Side-chain substitutions in a minibinder against a DUF4154 domain-containing protein

The target is a DUF4154 domain-containing protein from Gammaproteobacteria.

Target sequence: MVMFSLFAMTTSAAQDSELEAALLKTVFIYNFAKFTRWPENQPKTIQDALTICSIGEDNLTNNLPKLAGRVLRGKPIKIVKVNDESDLSICHVLYLAESTQSRIQEVLQSIKMKPVLTISEMDRFSQYGGMIELTQDRDKLRFIINLNNTQSSGLRLSSRLLDLATIINDEAEQ

Starting binder sequence: PNHTAEAFLEIQTENLKEAKKFLKKAKKKLKEGKLNKDEEEAVKIQIEIAKQFIKYKKGGITAKEYYDVVMKLFDEEN

A model of the two together, with the target as the first chain:
């Protein structure tokens, strides 16, 4: 039963707090999708769902299913667990857990220039070719957007989201 | 409009001290009565989210309860 699994995972107060905070991070994923526009006339644009994929496993990926069925841009959200052998081009959003760090370049290369919004908490994710990097700075959650990576994939991010982000560009990374 | 999304993203980057200042500023804006209809709606959402976030950080509600408030505000805006 799901409740028993949750109790087994909450063995300390610090562990419980991190699991609960991960639920709120799924709202960040929801918002990033809300502020993103995918190019028209793509196979995924005619799909009946907005597909949020995850690769690897962490507390955030365990909470993503709570978004399933909520409507975004006129489409219900579908949560799909994938791996590096999956066709990732079906994803509107791809969340990469830190456990995928050893395969990050292969994953990101497979969807390079494709309109898949990539998100991770992985350190330097935005420098490895990722688009949105979630970071924790003491008691503040922040996010870094690599604008060049998002634009080259054909995605458009709302100016409202960009105003709240730390923006990086190609010259800073060279 | 994306008032709920903006308020959530703004408040979640705040510590407790900053969240309280955010709430006080939003309440002052509403009381001054110089807002158009859209701005008034945005500020009311900011106030509600900030109040619930502060309760959450103080242990007065759970992360799930706070999440449910935020998602309800998303639903009401759509």
């Amino acid at each position: 039963m799901v409740m028993f699994s949750l109790f087994a995972m909450t063995t300390s107060a610090a562990q419980d707090s991190e699991l609960e905070a991960a639920l709120l991070k799924t709202v960040f994923i929801y918002n990033f999708a809300k502020f993103t526009r995918w190019p028209e006339n793509q196979p995924k644009t005619i799909q009946d769902a907005l597909t949020i994929c995850s690769i690897g496993e962490d507390n955030l990926t365990n909470n993503l299913p709570k978004l399933a069925g909520r409507v975004l841009r006129g489409k219900p959200i579908k949560i799909v667990k994938v791996n590096d052998e999956s066709d990732l081009s079906i994803c509107h959003v791809l969340y990469l857990a830190e456990s995928t760090q050893s395969r990050i370049q292969e994953v990101l290369q497979s969807i390079k220039m494709k309109p898949v919004l990539t998100i991770s908490e992985m350190d330097r994710f935005s420098q490895y070719g990722g688009m949105i990097e979630l970071t924790q700075d003491r008691d503040k959650l922040r996010f870094i957007i690599n604008l060049n990576n998002t634009q080259s994939s054909g995605l458009r991010l709302s100016s409202r989201l960009l105003d709240l982000a730390t923006i990086i560009n190609d010259e800073a990374e060279q | 409009p994306n008032h709920t999304a903006e308020a959530f993203l703004e408040i979640q980057t705040e510590n407790l001290k900053e969240a309280k200042k955010f709430l006080k500023k939003a309440k002052k804006k509403l009381k001054e009565g110089k807002l158009n209809k859209d701005e008034e709606e945005a500020v009311k959402i900011q106030i509600e989210i900030a109040k619930q976030f502060i309760k959450y950080k103080k242990g007065g509600i759970t992360a799930k309860e706070y999440y449910d408030v935020v998602m309800k505000l998303f639903d009401e805006e759509n």

Every structure and effect described here is a computational prediction, and none rests on a binding measurement.

The first design, Tyr67His/Phe74Gly, gives a predicted loss against the starting binder, which serves as the template until a variant improves on it. Both positions lie in binder helix 4. His67 keeps the contacts that tyrosine makes with target Leu23 and Val27, whereas Gly74 gives up the packing of phenylalanine against target Tyr30 and Lys34. That vacancy is a plausible cost, but the smaller, more polar ring at position 67 may also contribute.

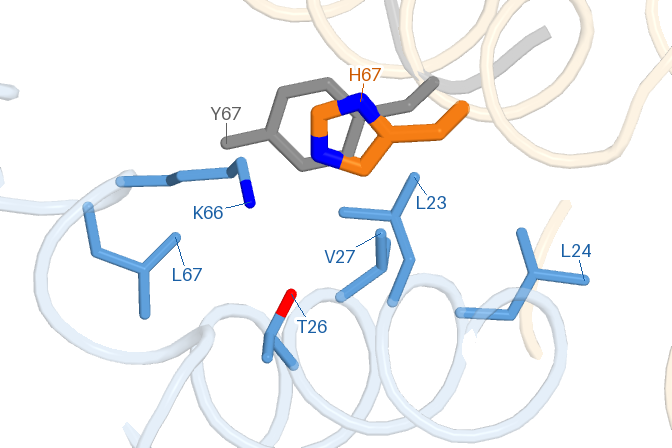
Tyr67His is shown with the old side chain in gray, the new one in orange and target residues, including Leu23 and Val27, in blue. Throughout, dashed lines are the polar contacts of just the one model drawn; the text goes by what most predictions agree on, which may be fewer bonds.

Tyr67Glu on its own brings a large predicted loss. With glutamate replacing the ring that rests on target Leu23 and Val27, the binder can no longer be placed reliably on the target. A likely reason is that these aliphatic side chains offer a carboxylate nothing in return for the water it must shed.

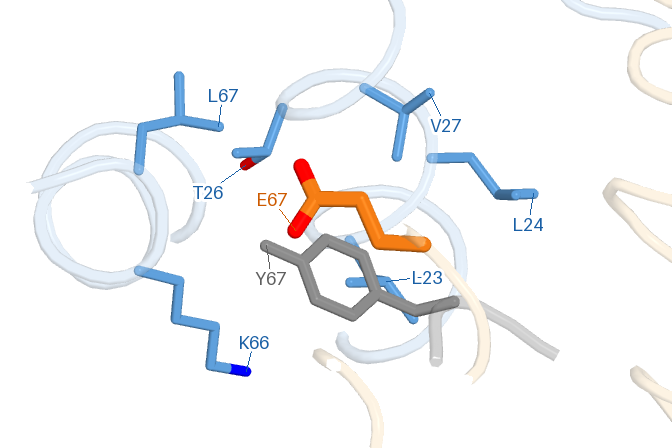
Tyr67Glu is shown near target Leu23, Leu24 and Val27.

The pair Thr13Phe/Phe74Tyr also produces a large predicted loss. In the template, binder Thr13 in helix 1 only grazes target Lys140 and Leu141, while Phe74 lies against target Tyr30 and Lys34. Both substitutions add bulk, so crowding is possible, but the variant yields no dependable model of the complex and neither change can be singled out.

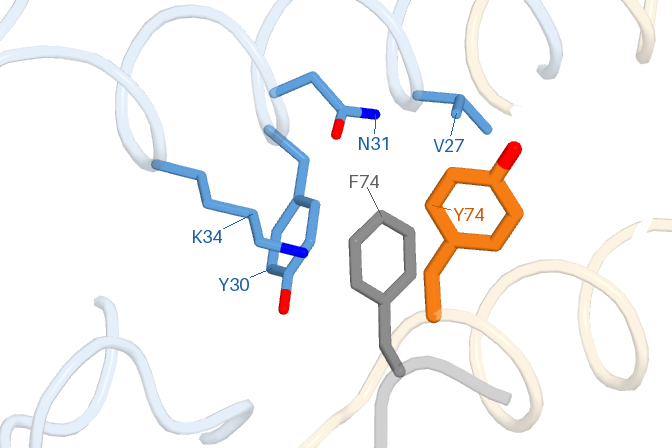
Phe74Tyr is shown with target Val27, Tyr30, Asn31 and Lys34.

Glu10Leu, in helix 1, yields a predicted gain and becomes the template. Glutamate packs against target Leu164 and leucine only brushes it in this model, so closer local packing does not explain the result. Elsewhere, binder Asn2 gains a hydrogen bond to target Lys34, and binder Ala5 and Glu6 meet target Lys34 and Phe35 respectively, although binder Met71 leaves target Tyr30. Removing a negative charge from beside a hydrophobic residue may let the helix settle more favorably.

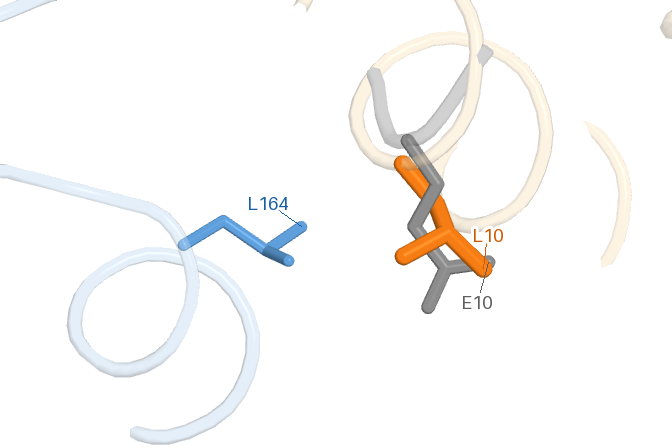
Glu10Leu is shown beside target Leu164.

At the same position, Leu10Tyr leads to a predicted loss. Tyrosine makes fuller contact with target Leu164, but binder Thr13 loses the packing it now has on target Phe28 and Phe143, and binder Asn15 no longer rests on target Asp139. The rigid ring appears to win its own contact at the expense of those further along the chain, and Leu10 is retained.

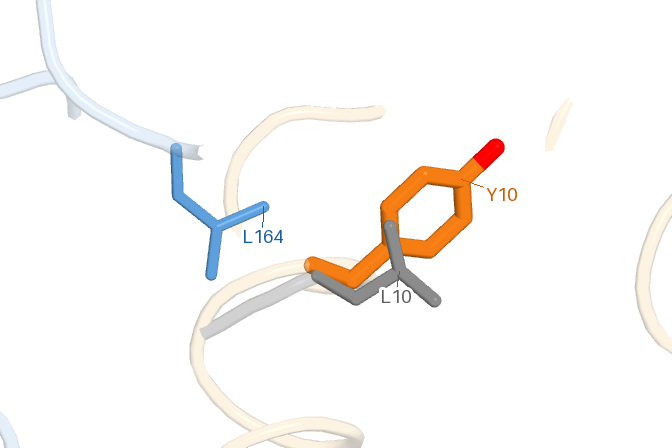
Leu10Tyr is shown beside target Leu164.

Combining Gln12Ile/Glu14Trp results in a large predicted loss. Ile12, in helix 1, touches target Phe28 as glutamine does, yet binder Phe8 and Thr13 both lose contact with that ring, and the hydrogen bond from binder Asn2 to target Lys34 disappears. In the adjoining loop, Trp14 trades a salt bridge with target Lys140 for glancing contact with target Asp139 and Lys140. Either disturbed packing around the branched isoleucine or the missing charge pair could be responsible, and this design cannot separate them.

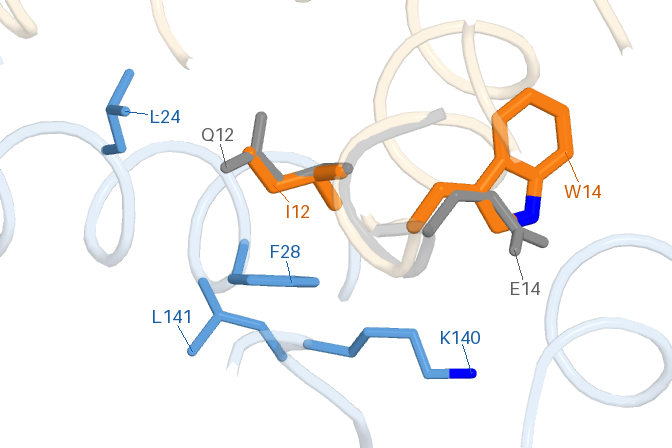
Gln12Ile/Glu14Trp is shown with target Leu24, Phe28, Lys140 and Leu141.

Met71Asp, in helix 4, likewise incurs a large predicted loss. Methionine lies along target Arg70, and aspartate forms a salt bridge with the same residue, while binder Phe74 shifts from target Lys34 toward Val27. The new charge pair seems a poor exchange for a long, nonpolar side chain, and the low helix propensity of aspartate may add to the cost.

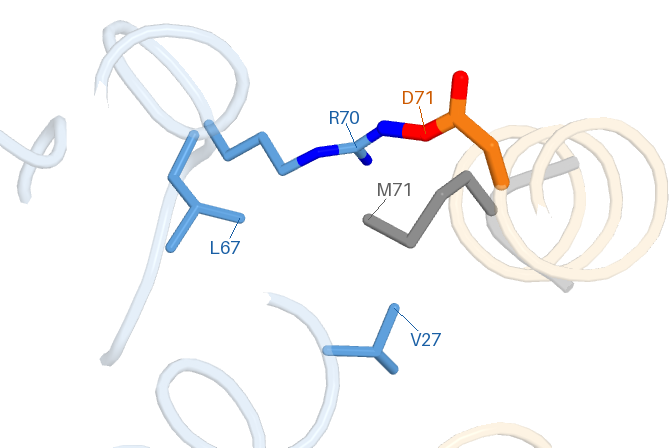
Met71Asp is shown with target Val27, Leu67 and Arg70.

With Phe8Met, in helix 1, the outcome is a predicted loss. Methionine preserves the contacts with target Val27 and Phe28 and also reaches target Asn31, while binder Leu9 replaces Thr13 against target Phe143. The contacts alone do not account for the decline, though a flat, rigid ring may fit this surface better than a flexible chain.

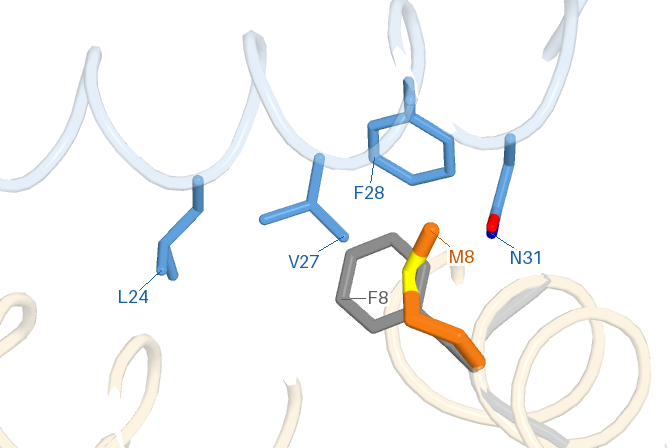
Phe8Met is shown with target Leu24, Val27, Phe28 and Asn31.

Gln12Gly gives a predicted gain and joins Leu10 in the template. Glutamine packs against target Phe28, whereas glycine makes only faint contact with target Phe28 and Leu141. Binder Met71 picks up target Val27, and binder Asn2 loses its hydrogen bond to target Lys34. Since glycine usually destabilizes a helix, the gain suggests that space is tight here and that removing the side chain helps the surrounding residues fit.

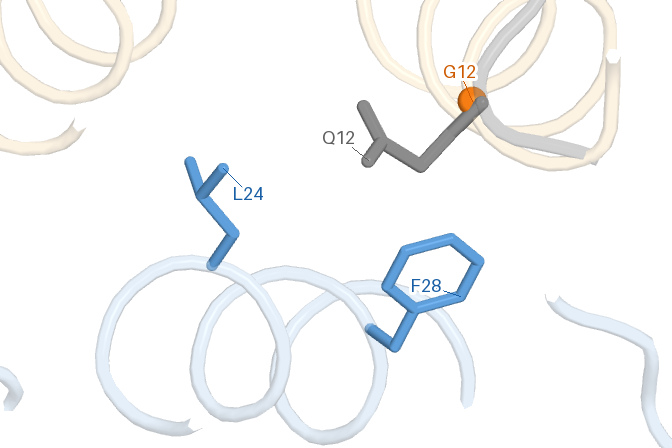
Gln12Gly is shown with target Leu24 and Phe28.

In helix 3, Tyr56Asn causes a large predicted loss. Tyrosine covers target Leu24, and with asparagine no trustworthy binding arrangement emerges. The short polar amide probably cannot replace the ring against this leucine, although an effect on the binder's own fold is also possible.

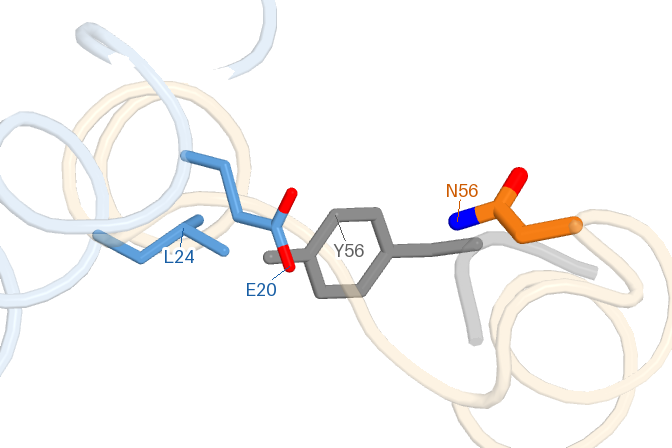
Tyr56Asn is shown laid onto the template's pose, near target Glu20 and Leu24.

The double substitution Leu10Arg/Phe74Asp delivers a predicted gain, and both changes enter the template alongside Gly12. Leu10 by now packs against target Leu164, and arginine maintains that contact, presumably through its aliphatic stem. At position 74, the packing of phenylalanine on target Tyr30 and Lys34 gives way to a polar network: aspartate still touches target Tyr30, hydrogen-bonds to it, and forms salt bridges with target Lys34 and Arg70. Helix 1 also adjusts, with binder Leu9 exchanging target Leu164 for Phe32. A carboxylate between two basic residues is an attractive explanation, but neither substitution is tested alone, so the gain belongs to the pair.

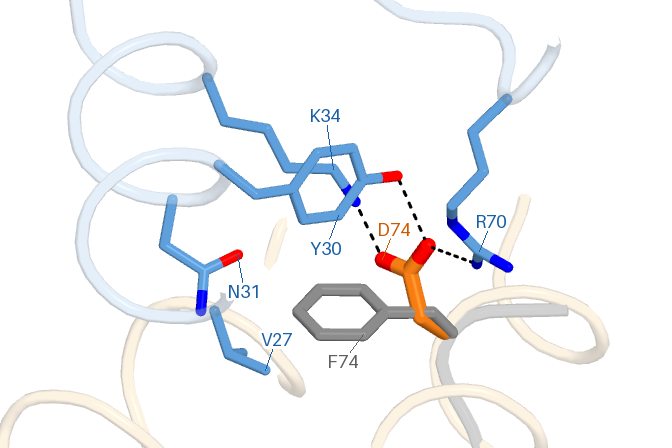
Phe74Asp is shown among target residues including Tyr30, Lys34 and Arg70.

Lys64Arg, in helix 4, leaves the prediction essentially unchanged and is not carried forward. Both side chains lean on target Leu23, consistent with their similar long stems being interchangeable here.

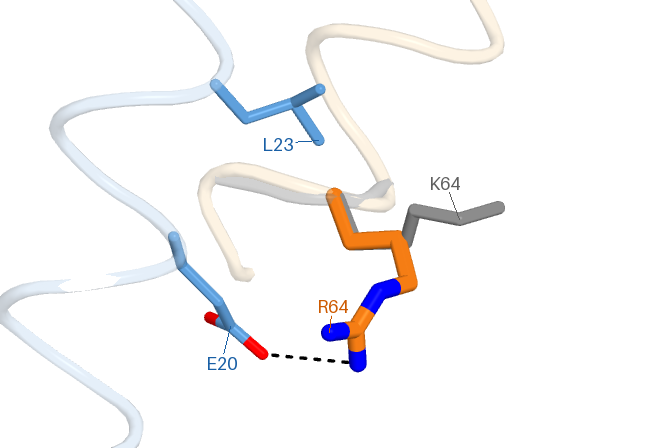
Lys64Arg is shown with target Glu20 and Leu23.

Made alone, Glu14Trp is predicted to be neutral, and the template keeps glutamate. In this background both residues merely skim target Asp139 and Lys140. Binder Thr13 loses contact with target Phe28, and binder Asn15 its hydrogen bond to target Asp139, without evident cost. This points to Ile12 as the main liability in Gln12Ile/Glu14Trp, with the reservation that Glu14 forms a salt bridge in that earlier template and not in this one.

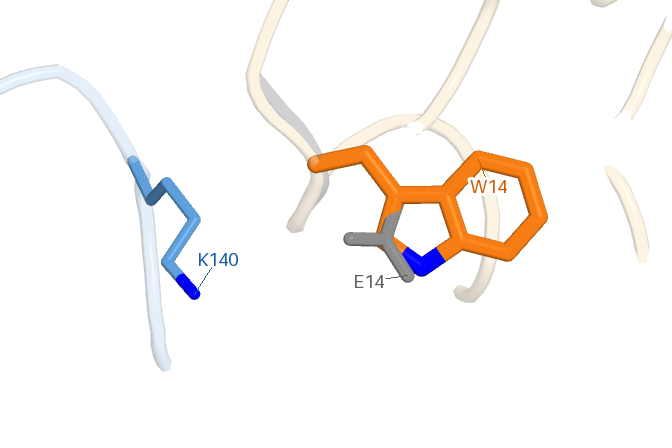
Glu14Trp is shown beside target Lys140.

Glu41Lys/Val69Phe makes no appreciable predicted difference and is not adopted. These positions, in helices 3 and 4 respectively, have no persistent contact with the target before or after substitution, which probably explains why a charge reversal and added bulk are tolerated.

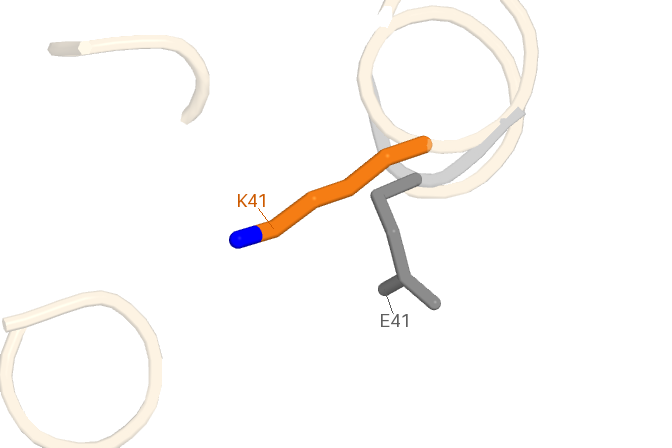
Glu41Lys is shown with no target residue close enough to be drawn.

For Glu18Asn, in helix 2, the prediction is again level with the template, which stays as it is. The salt bridge between glutamate and target Lys140 dwindles to a marginal contact, suggesting that this charge pair contributes little.

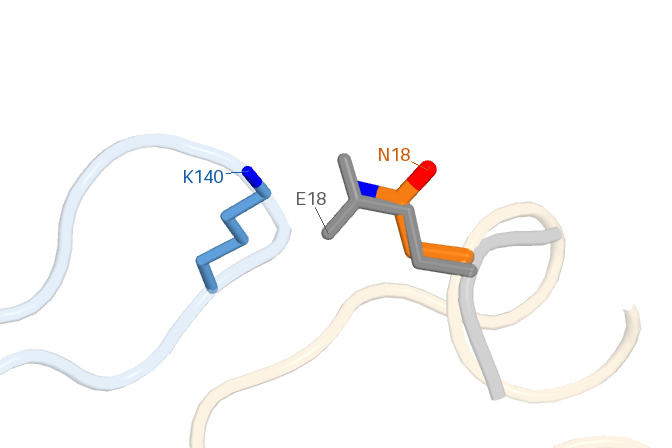
Glu18Asn is shown beside target Lys140.

The best design overall is Glu10Arg/Gln12Gly/Phe74Asp, which shows a large predicted gain over the starting binder and a confidently modelled interface.

Final binder sequence: PNHTAEAFLRIGTENLKEAKKFLKKAKKKLKEGKLNKDEEEAVKIQIEIAKQFIKYKKGGITAKEYYDVVMKLDDEEN

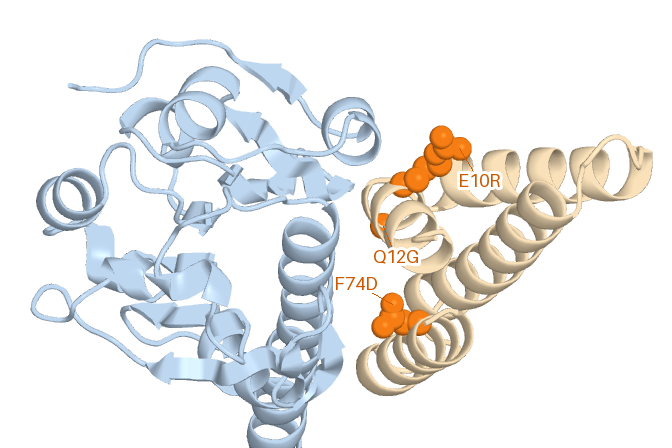
The whole final complex is shown with the target in pale blue, the binder in pale orange and the Glu10Arg/Gln12Gly/Phe74Asp substitutions as orange spheres.

Taken together, the predictions favor a binder that covers the hydrophobic helical face formed by target Leu23, Leu24, Val27, Phe28 and Phe35. On binder helix 1, Ala5, Phe8, Leu9 and Thr13 supply much of this packing, with phenylalanine preferred to methionine at position 8. Binder position 12 does best with glycine, and position 10 is better served by leucine than by glutamate or tyrosine, with arginine also accommodated alongside Asp74. On helices 3 and 4, the predictions favor tyrosine at positions 56 and 67 and methionine at position 71. Shorter polar or acidic replacements at these three sites are the clearest changes to avoid, even where a salt bridge results.

Negative charge appears well placed at binder position 74, facing target Tyr30, Lys34 and Arg70, at least in combination with binder Arg10. Binder Glu6 and Asp75 add modelled salt bridges to target Arg160 and Arg70 respectively, although their importance is untested. Binder positions 14, 18, 41, 64 and 69 tolerate the substitutions tried in the final template, so the predictions put the hydrophobic packing ahead of charge pairing near target Lys140.